Scientist: The surface this nanobody covers is a mostly helical face with an adjoining strand, where hydrophobic side chains lie among charged ones. It belongs to a type II toxin-antitoxin system RelE/ParE family toxin from Bacteroidia.

The target: MKNTCKVIWSFEAVDNLDAIINWLEKNWSEKEIKKFLLKLKNQIKIIQNQPLSFPKSQFIAARKSVLSKHLTIYYNYKEESIYILSIFDSRQALQKLIK

The starting nanobody: QVQLQESGGGSVQPGGSLTLSCAASGYTSSILASGWFRQAPGKENEGVAAIKTSDGSTTYADSVKGRFTISRDNAKDTVYLRMNSLKPEDTAIYYCASSEFPSSSKVGMDYWGQGTQVTVSS

This is the structural model for those sequences.
């Protein structure tokens, strides 16, 4: 059995994921949404295996792992756990400002 | 790998009550959200209620708010849907679902049960 780091989601990260999925459901097919979720799962697995390999952010106390052109996972690693702090969507943030 | 088994379905008169159970087995520590979905004849599958493992927060469809309650027994890996004030419109096959993400969205559900029938008839 593999000793993988525990993954803990902040309230902000949960809200971010919900917002992304809601937007995808309005704009994309179910197949495309499932592809996104698989990509996210795989990226979290990479973080779990090599939590210190991703660069630190200049602006907040977190490491960042790019998921796609517009999505970045911000996380911390402490006490052998991965804390998903946020999933930043640069297009989502712009969309909120325009609305 | 997670298996889900629903129980507690049946027939009841309008105004009656039923409680559905969803027992999870297998690698249940991976579950971060659970929910109930339903499909009436000729209609699309719709979300009814969901609960997140992280903080116990719940969400409900507008059509069931105040009548249905979702809860979870962590010790038994079991999720419940208490249904009160049942209406003929609640007649459907009810499915339990769970996710390895903290998301209540139907498309995000990784595991599904076989379904249990609820019939509300006058």
């Amino acid at each position: 059995m593999k000793n993988t780091c525990k993954v803990i989601w902040s309230f902000e990260a949960v809200d971010n994921l919900d917002a992304i999925i809601n937007w995808l459901e309005k704009n994309w097919s179910e197949k495309e949404i499932k592809k996104f979720l698989l990509k996210l799962k795989n990226q979290i697995k990479i973080i779990q295996n090599q939590p210190l390999s991703f660069p630190k952010s200049q602006f907040i106390a977190a490491r960042k792992s790019v998921l796609s052109k517009h999505l970045t996972i911000y996380y911390n690693y402490k006490e052998e756990s991965i804390y998903i702090l946020s999933i930043f969507d640069s297009r989502q943030a712009l969309q909120k400002l325009i609305k | 790998q997670v298996q889900l088994q629903e129980s507690g379905g049946g027939s009841v008169q309008p105004g009656g009550s039923l409680t559905l159970s969803c027992a999870a087995s297998g690698y249940t520590s991976s579950i971060l959200a659970s929910g109930w979905f339903r499909q009436a004849p000729g209609k699309e599958n719709e979300g009814v209620a969901a609960i997140k493992t992280s903080d116990g927060s719940t969400t409900y469809a507008d059509s069931v708010k105040g009548r249905f309650t979702i809860s979870r027994d962590n010790a038994k890996d079991t999720v419940y849907l208490r249904m009160n004030s049942l209406k003929p419109e609640d007649t459907a096959i009810y499915y339990c679902a769970s996710s390895e993400f903290p998301s209540s969205s139907k498309v995000g559900m990784d595991y599904w049960g076989q379904g249990t029938q609820v019939t509300v008839s006058s």

Numbering runs sequentially along each chain, without an antibody scheme. How do the two meet?

Colleague: Every structure and binding effect we discuss is computed, not measured. The binder's CDR3 sets F101 and P102 against a hydrophobic patch around target W9 and L17. Binder E100 and D110 form salt bridges with target K41, and binder K52 forms one with target D18.

Scientist: The opening round is S54Q, at a CDR2 serine with no stable contact. How would you describe its impact on binding?

Colleague: Positive, the prediction says. Q54 hydrogen-bonds to the backbone of target W9, probably because glutamine reaches a strand that serine cannot. This becomes the running best.

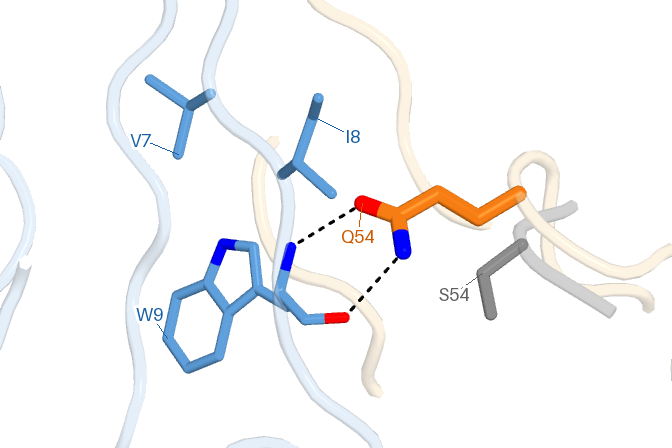
S54Q beside target V7, I8 and W9, with the old side chain gray, the new one orange and target residues blue. In every panel, a dashed line is a polar contact in that particular model; the description keeps to bonds found in a majority of the models.

Scientist: Next come K52R and F101I. K52 touches target V14 as well as D18, and F101 lies against target W9, L17, L37, L40 and K41. Is the pair expected to make a weaker binder?

Colleague: Not weaker; predicted to be far stronger, in fact, so both carry forward. R52 keeps the salt bridge, and I101 keeps those neighbours except target L37. Binder Y27, Q54 and G108 gain contacts with target T4, W9 and K41 respectively, while binder E100 and S105 lose theirs with target K41 and E25. Smaller isoleucine may let the loops settle differently, but neither swap is isolated here.

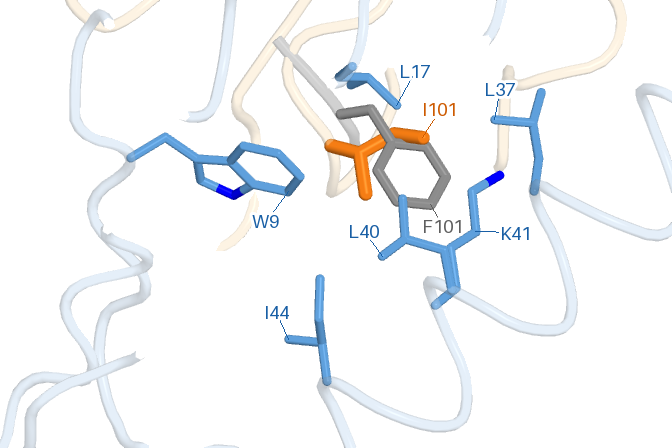
F101I among target W9, L17, L37, L40 and K41.

Scientist: Take R52K with Q54G. R52 pairs with target D18, while Q54 rests on target I8 and W9 and bonds to the strand. Would one anticipate poorer binding than the running best?

Colleague: Yes, far weaker binding is predicted. K52 retains the bridge, but G54 only grazes target F11. Binder L32 and V107 pick up target W9 and L37, and I101 loses target L40. Losing glutamine's hold on the strand seems the likelier cause.

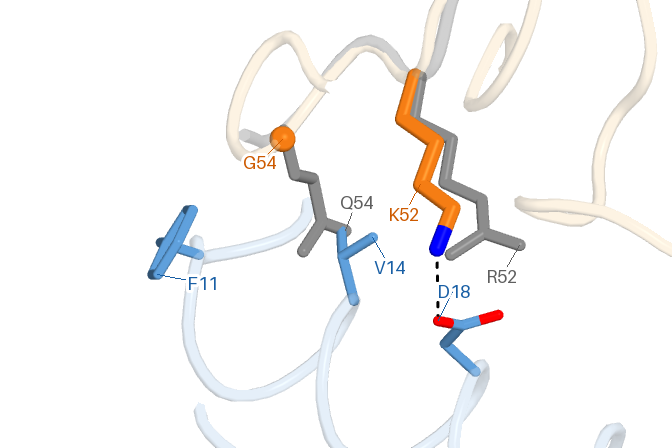
Q54G and R52K near target F11, V14 and D18, with the old binder laid onto the new pose.

Scientist: What is the impact of L32E, D55N and E100Y? The old residues make only glancing contacts: L32, in CDR1, with target V7 and W9, D55 with target F11, and E100 with target K45.

Colleague: Strongly negative, by prediction. No reliable pose emerges, so contacts cannot explain it. A charge beside the strand's hydrophobic residues might be costly, but any of the three could be responsible.

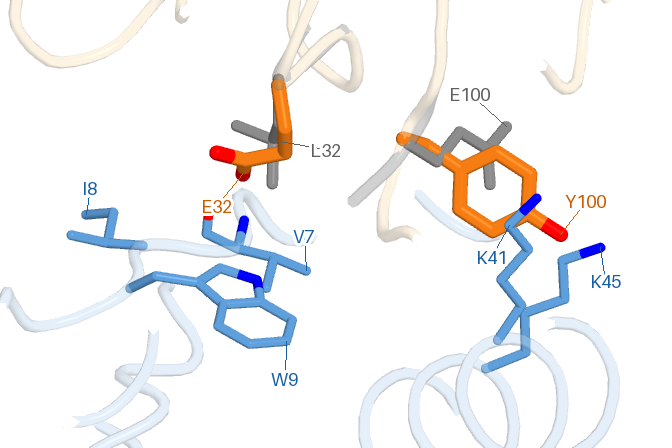
L32E and E100Y laid onto the earlier pose, near target V7, W9, K41 and K45.

Scientist: Binder K106, in CDR3, has no lasting partner. Might you tell me whether K106R weakens binding?

Colleague: Not weaker, just equivalent in the prediction. R106 forms a salt bridge with target E30, and binder D55 settles against target F11. Such a bridge may barely repay the cost of shedding water. The running best stands.

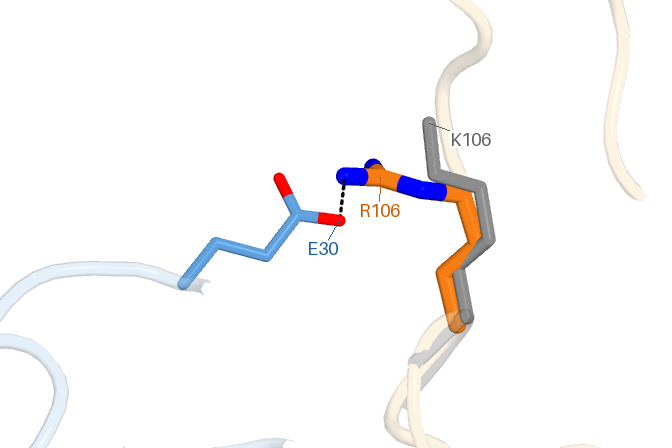
K106R beside target E30.

Scientist: Now Y27H, P102Y and V107Y. Y27, in CDR1, touches target T4 and bonds to its backbone; P102 sits against target W9, V14 and L17; V107 meets target E30 and I33. Should we expect poorer binding?

Colleague: Yes, much poorer binding is expected, with no dependable pose. Tyrosine could crowd either CDR3 site, and removing proline could loosen the loop, though both ideas are conjecture.

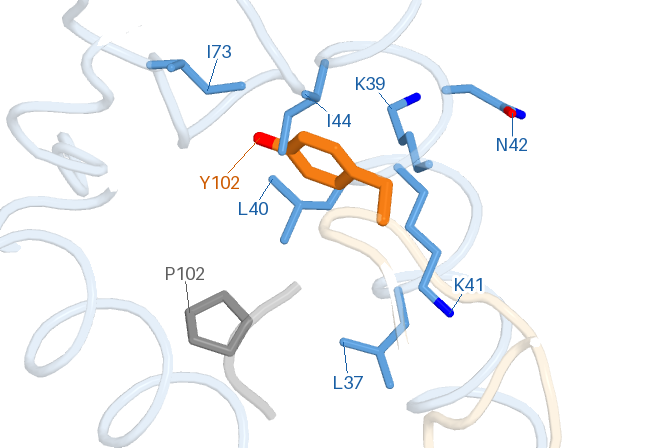
P102Y laid onto the earlier pose, with target L37, L40, K41 and I44.

Scientist: How would you describe Y27R, K106R and G108A together? Y27 holds target T4, K106 is unpartnered, and the backbone of G108 hydrogen-bonds to target K41.

Colleague: Positive, as modelled, and this is the new running best. R27 has no stable contact, R106 pairs with target E30, and A108 keeps the backbone bond. Binder S105 regains its hydrogen bond to target E25, while I101 loses target L40. Alanine may steady the loop by being less flexible than glycine, but its share is unresolved.

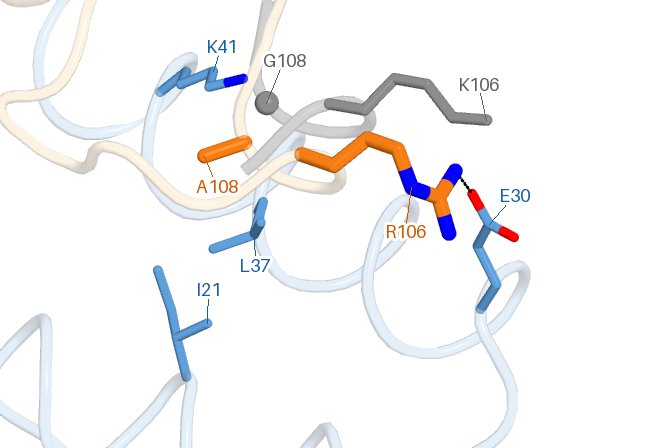
G108A and K106R with target I21, E30, L37 and K41.

Scientist: Q54W replaces the glutamine lying on target I8 and W9 and bonded to that strand. Is this modelled as a weaker binder?

Colleague: Yes, a far weaker one is predicted. W54 lies against target F11 and V14 instead, and binder E100 loses a salt bridge with target K45. As with glycine, the strand bond disappears, and hydrophobic bulk apparently cannot replace it.

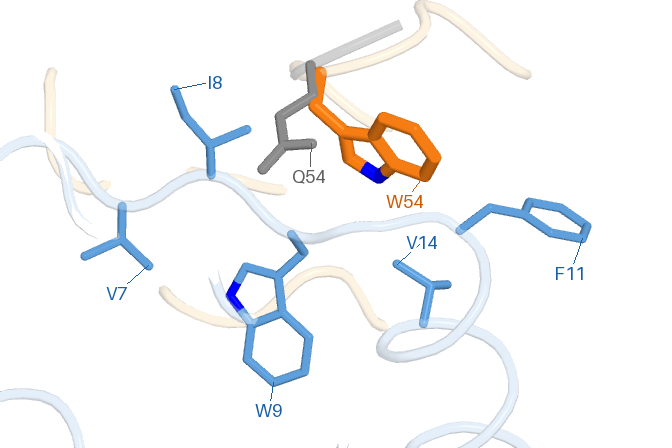
Q54W with target I8, W9, F11 and V14.

Scientist: P102Y and A108Y alter the proline on target W9, V14 and L17 and the alanine bonded to target K41. Would one anticipate a loss against the running best?

Colleague: Yes, a large loss is expected. The binder cannot be placed with confidence, leaving no contacts to read. Both variants containing P102Y fare badly, which suggests proline suits that spot, although it never changes alone.

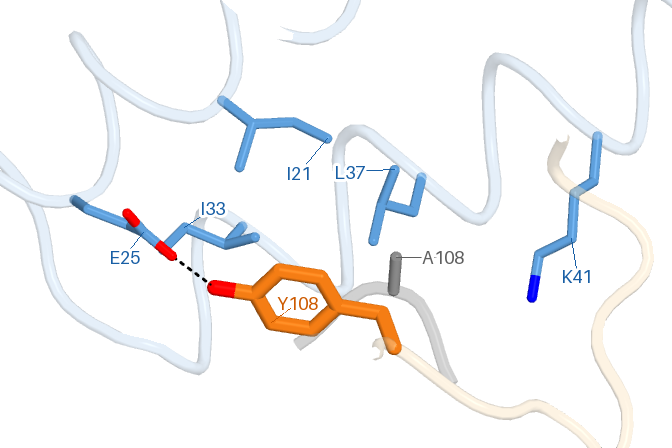
A108Y with target I21, E25, I33, L37 and K41.

Scientist: Binder S99, in CDR3, only brushes target K41. What impact does S99N have?

Colleague: Negative, according to the prediction. N99 makes no lasting contact, a difference too small to explain much. Perhaps the loop needs a small residue here to keep its shape.

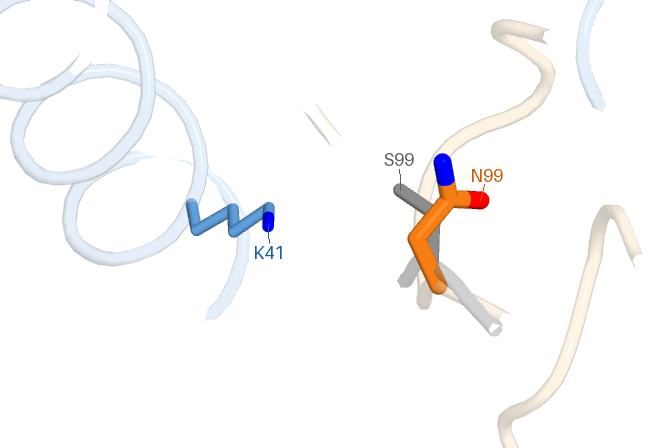
S99N beside target K41.

Scientist: Consider I101M, S105G and R106Y. I101 touches target W9, L17 and K41, S105 bonds to target E25, and R106 pairs with target E30. Do these swaps weaken binding?

Colleague: Yes, modelled binding is far weaker. M101 keeps those contacts and adds target L40, but G105 loses its bond and Y106 merely skims target E30. Also gone are binder E100's bridge to target K45, and A108's bond and D110's packing with target K41. The scattered losses suggest that CDR3 shifts as a whole.

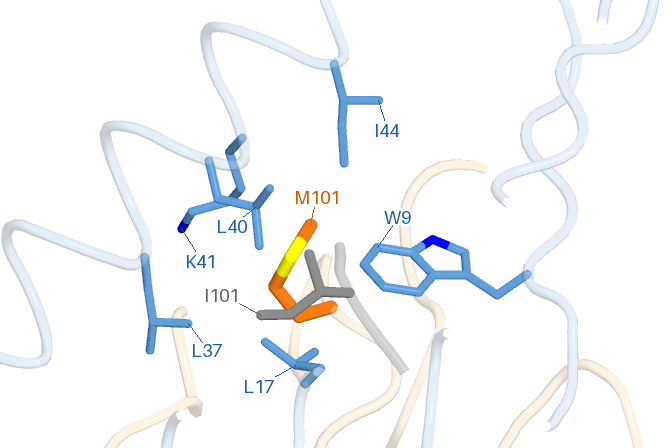
I101M among target W9, L17, L40 and K41.

Scientist: R52Y, R106Y and D110V replace residues that form salt bridges with target D18, E30 and K41, respectively. Would you expect this variant to bind less well?

Colleague: Yes, weaker binding is predicted. Y52 and V110 find no stable partner, and Y106 hardly reaches target E30. Binder I101 trades target W9 for L37, and S105 loses target E25. Removing several charge pairs plausibly hurts, perhaps cushioned by binder E100 switching from target K45 to K41.

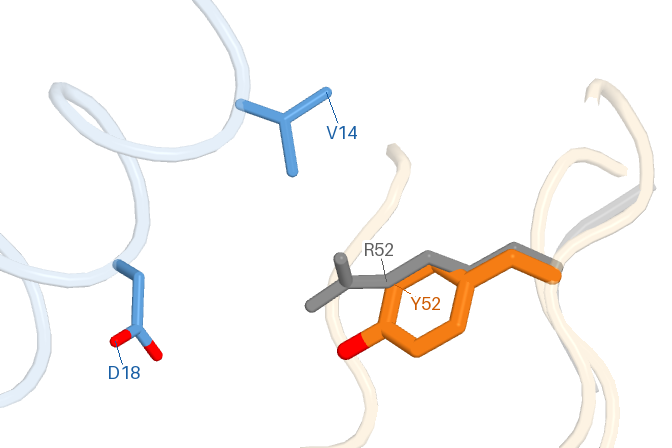
R52Y beside target V14 and D18.

Scientist: What is the effect of R52K with E100D, where the old residues pair with target D18 and K45?

Colleague: Negligible, by prediction, so the running best stays. K52 keeps its bridge and touches target V14, while D100 has no steady partner. Either positive residue seems to serve at binder position 52, and the bridge to target K45 looks dispensable, unless the swaps offset each other.

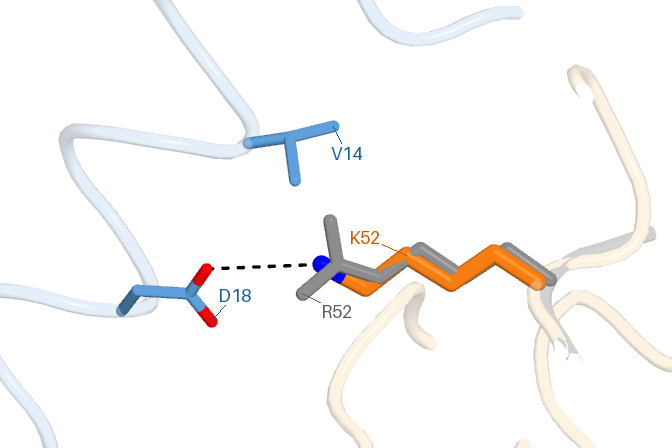
R52K beside target V14 and D18.

Scientist: Binder A108 bonds through its backbone to target K41. I wonder whether A108V is expected to make a weaker binder.

Colleague: Yes, a weaker one, as computed. V108 keeps the bond and meets target L37, and binder V107 gains target K34, while E100 loses target K45. The contacts don't readily explain the decline; branched valine may strain the loop's backbone.

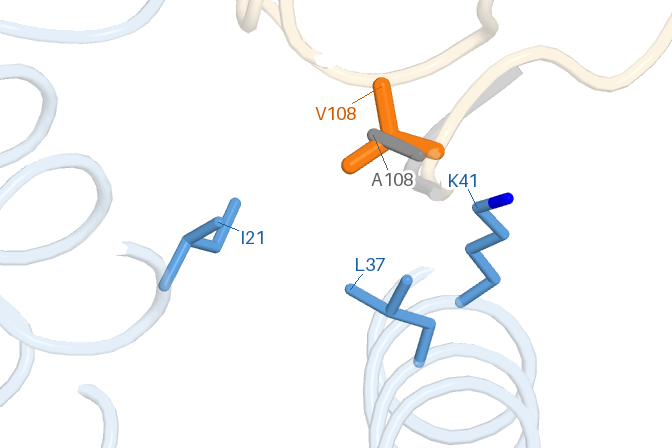
A108V with target I21, L37 and K41.

Scientist: Now S99R and S103K, both in CDR3. S99 grazes target K41, and S103 lightly touches target L17, D18 and I21. Would one anticipate poorer binding?

Colleague: Yes, far poorer binding is expected, with no trustworthy pose to inspect. Long, positive side chains may not fit where the serines sit, and arginine could repel target K41. Crowding would also agree with the S99N result.

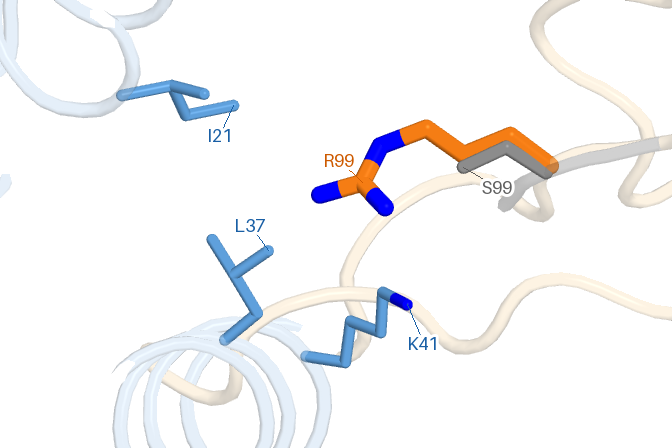
S99R laid onto the earlier pose, near target I21, L37 and K41.

Scientist: How would you describe L32N, R52K and D110S? L32 skims target V7 and W9, R52 pairs with target D18, and D110 both lies against and pairs with target K41.

Colleague: Strongly negative, the prediction says, and the placement is too uncertain to give contacts. Since lysine seems tolerated at position 52, suspicion falls on losing the leucine or the aspartate, each also replaced in another unfavorable round.

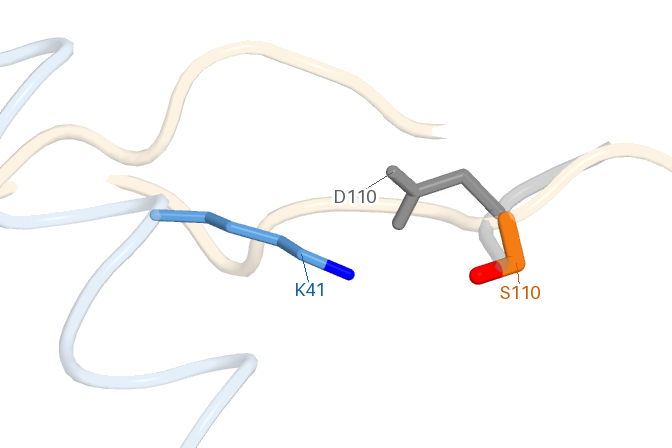
D110S laid onto the earlier pose, beside target K41.

Scientist: R106K changes the arginine paired with target E30. Does it weaken the binder?

Colleague: Not weaker, just comparable in the prediction, and the running best is kept. K106 scarcely reaches target E30, while binder V107 gains target K34. This agrees with the forward swap: the bridge appears to add little, so the earlier three-swap gain probably owes more to Y27R, G108A or both.

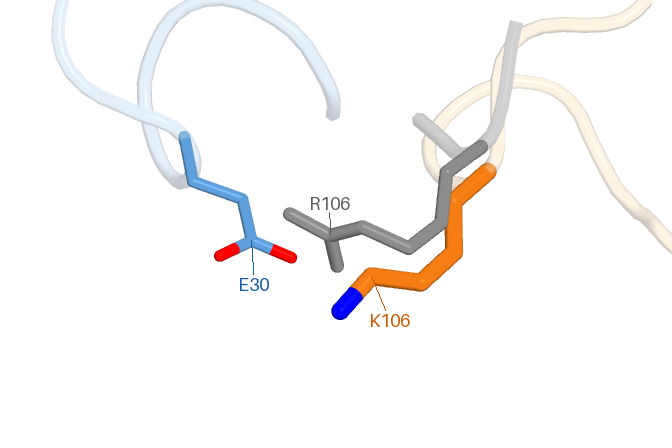
R106K beside target E30.

Scientist: Which design is best overall?

Colleague: The one carrying Y27R, K52R, S54Q, F101I, K106R and G108A. It is predicted to bind far better than the start, with a confidently modelled interface.

Its sequence: QVQLQESGGGSVQPGGSLTLSCAASGRTSSILASGWFRQAPGKENEGVAAIRTQDGSTTYADSVKGRFTISRDNAKDTVYLRMNSLKPEDTAIYYCASSEIPSSSRVAMDYWGQGTQVTVSS

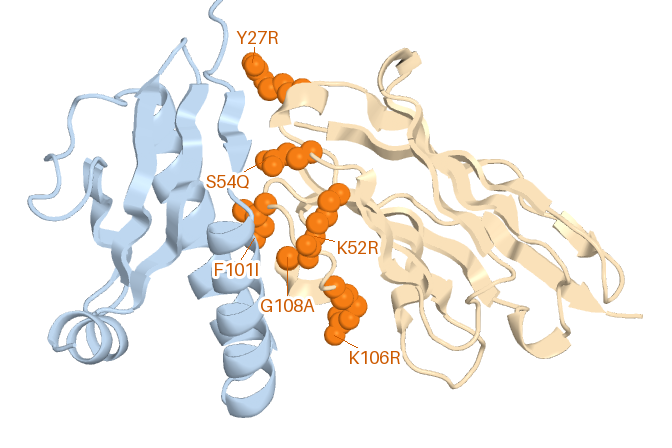
The whole final complex, with the target pale blue, the binder pale orange and side chains that differ from the start as orange spheres.

Scientist: So what does this target want from a binder?

Colleague: The predictions favor compact hydrophobic residues, I101 and P102, on the patch around target W9 and L17, with Q54 bonding to the neighbouring strand. Around them, they favor arginine or lysine at binder position 52 facing target D18, and probably D110 facing target K41. Binder S105 bonds to target E25, V107 covers target E30 and I33, and small A108 offers its backbone to target K41. The bridges to target E30 and K45 seem optional.

They disfavor glycine or tryptophan at binder position 54, larger residues at 99 and valine at 108. Tyrosine at 102 and polar residues at 32 also look risky, though that evidence comes only from combined swaps.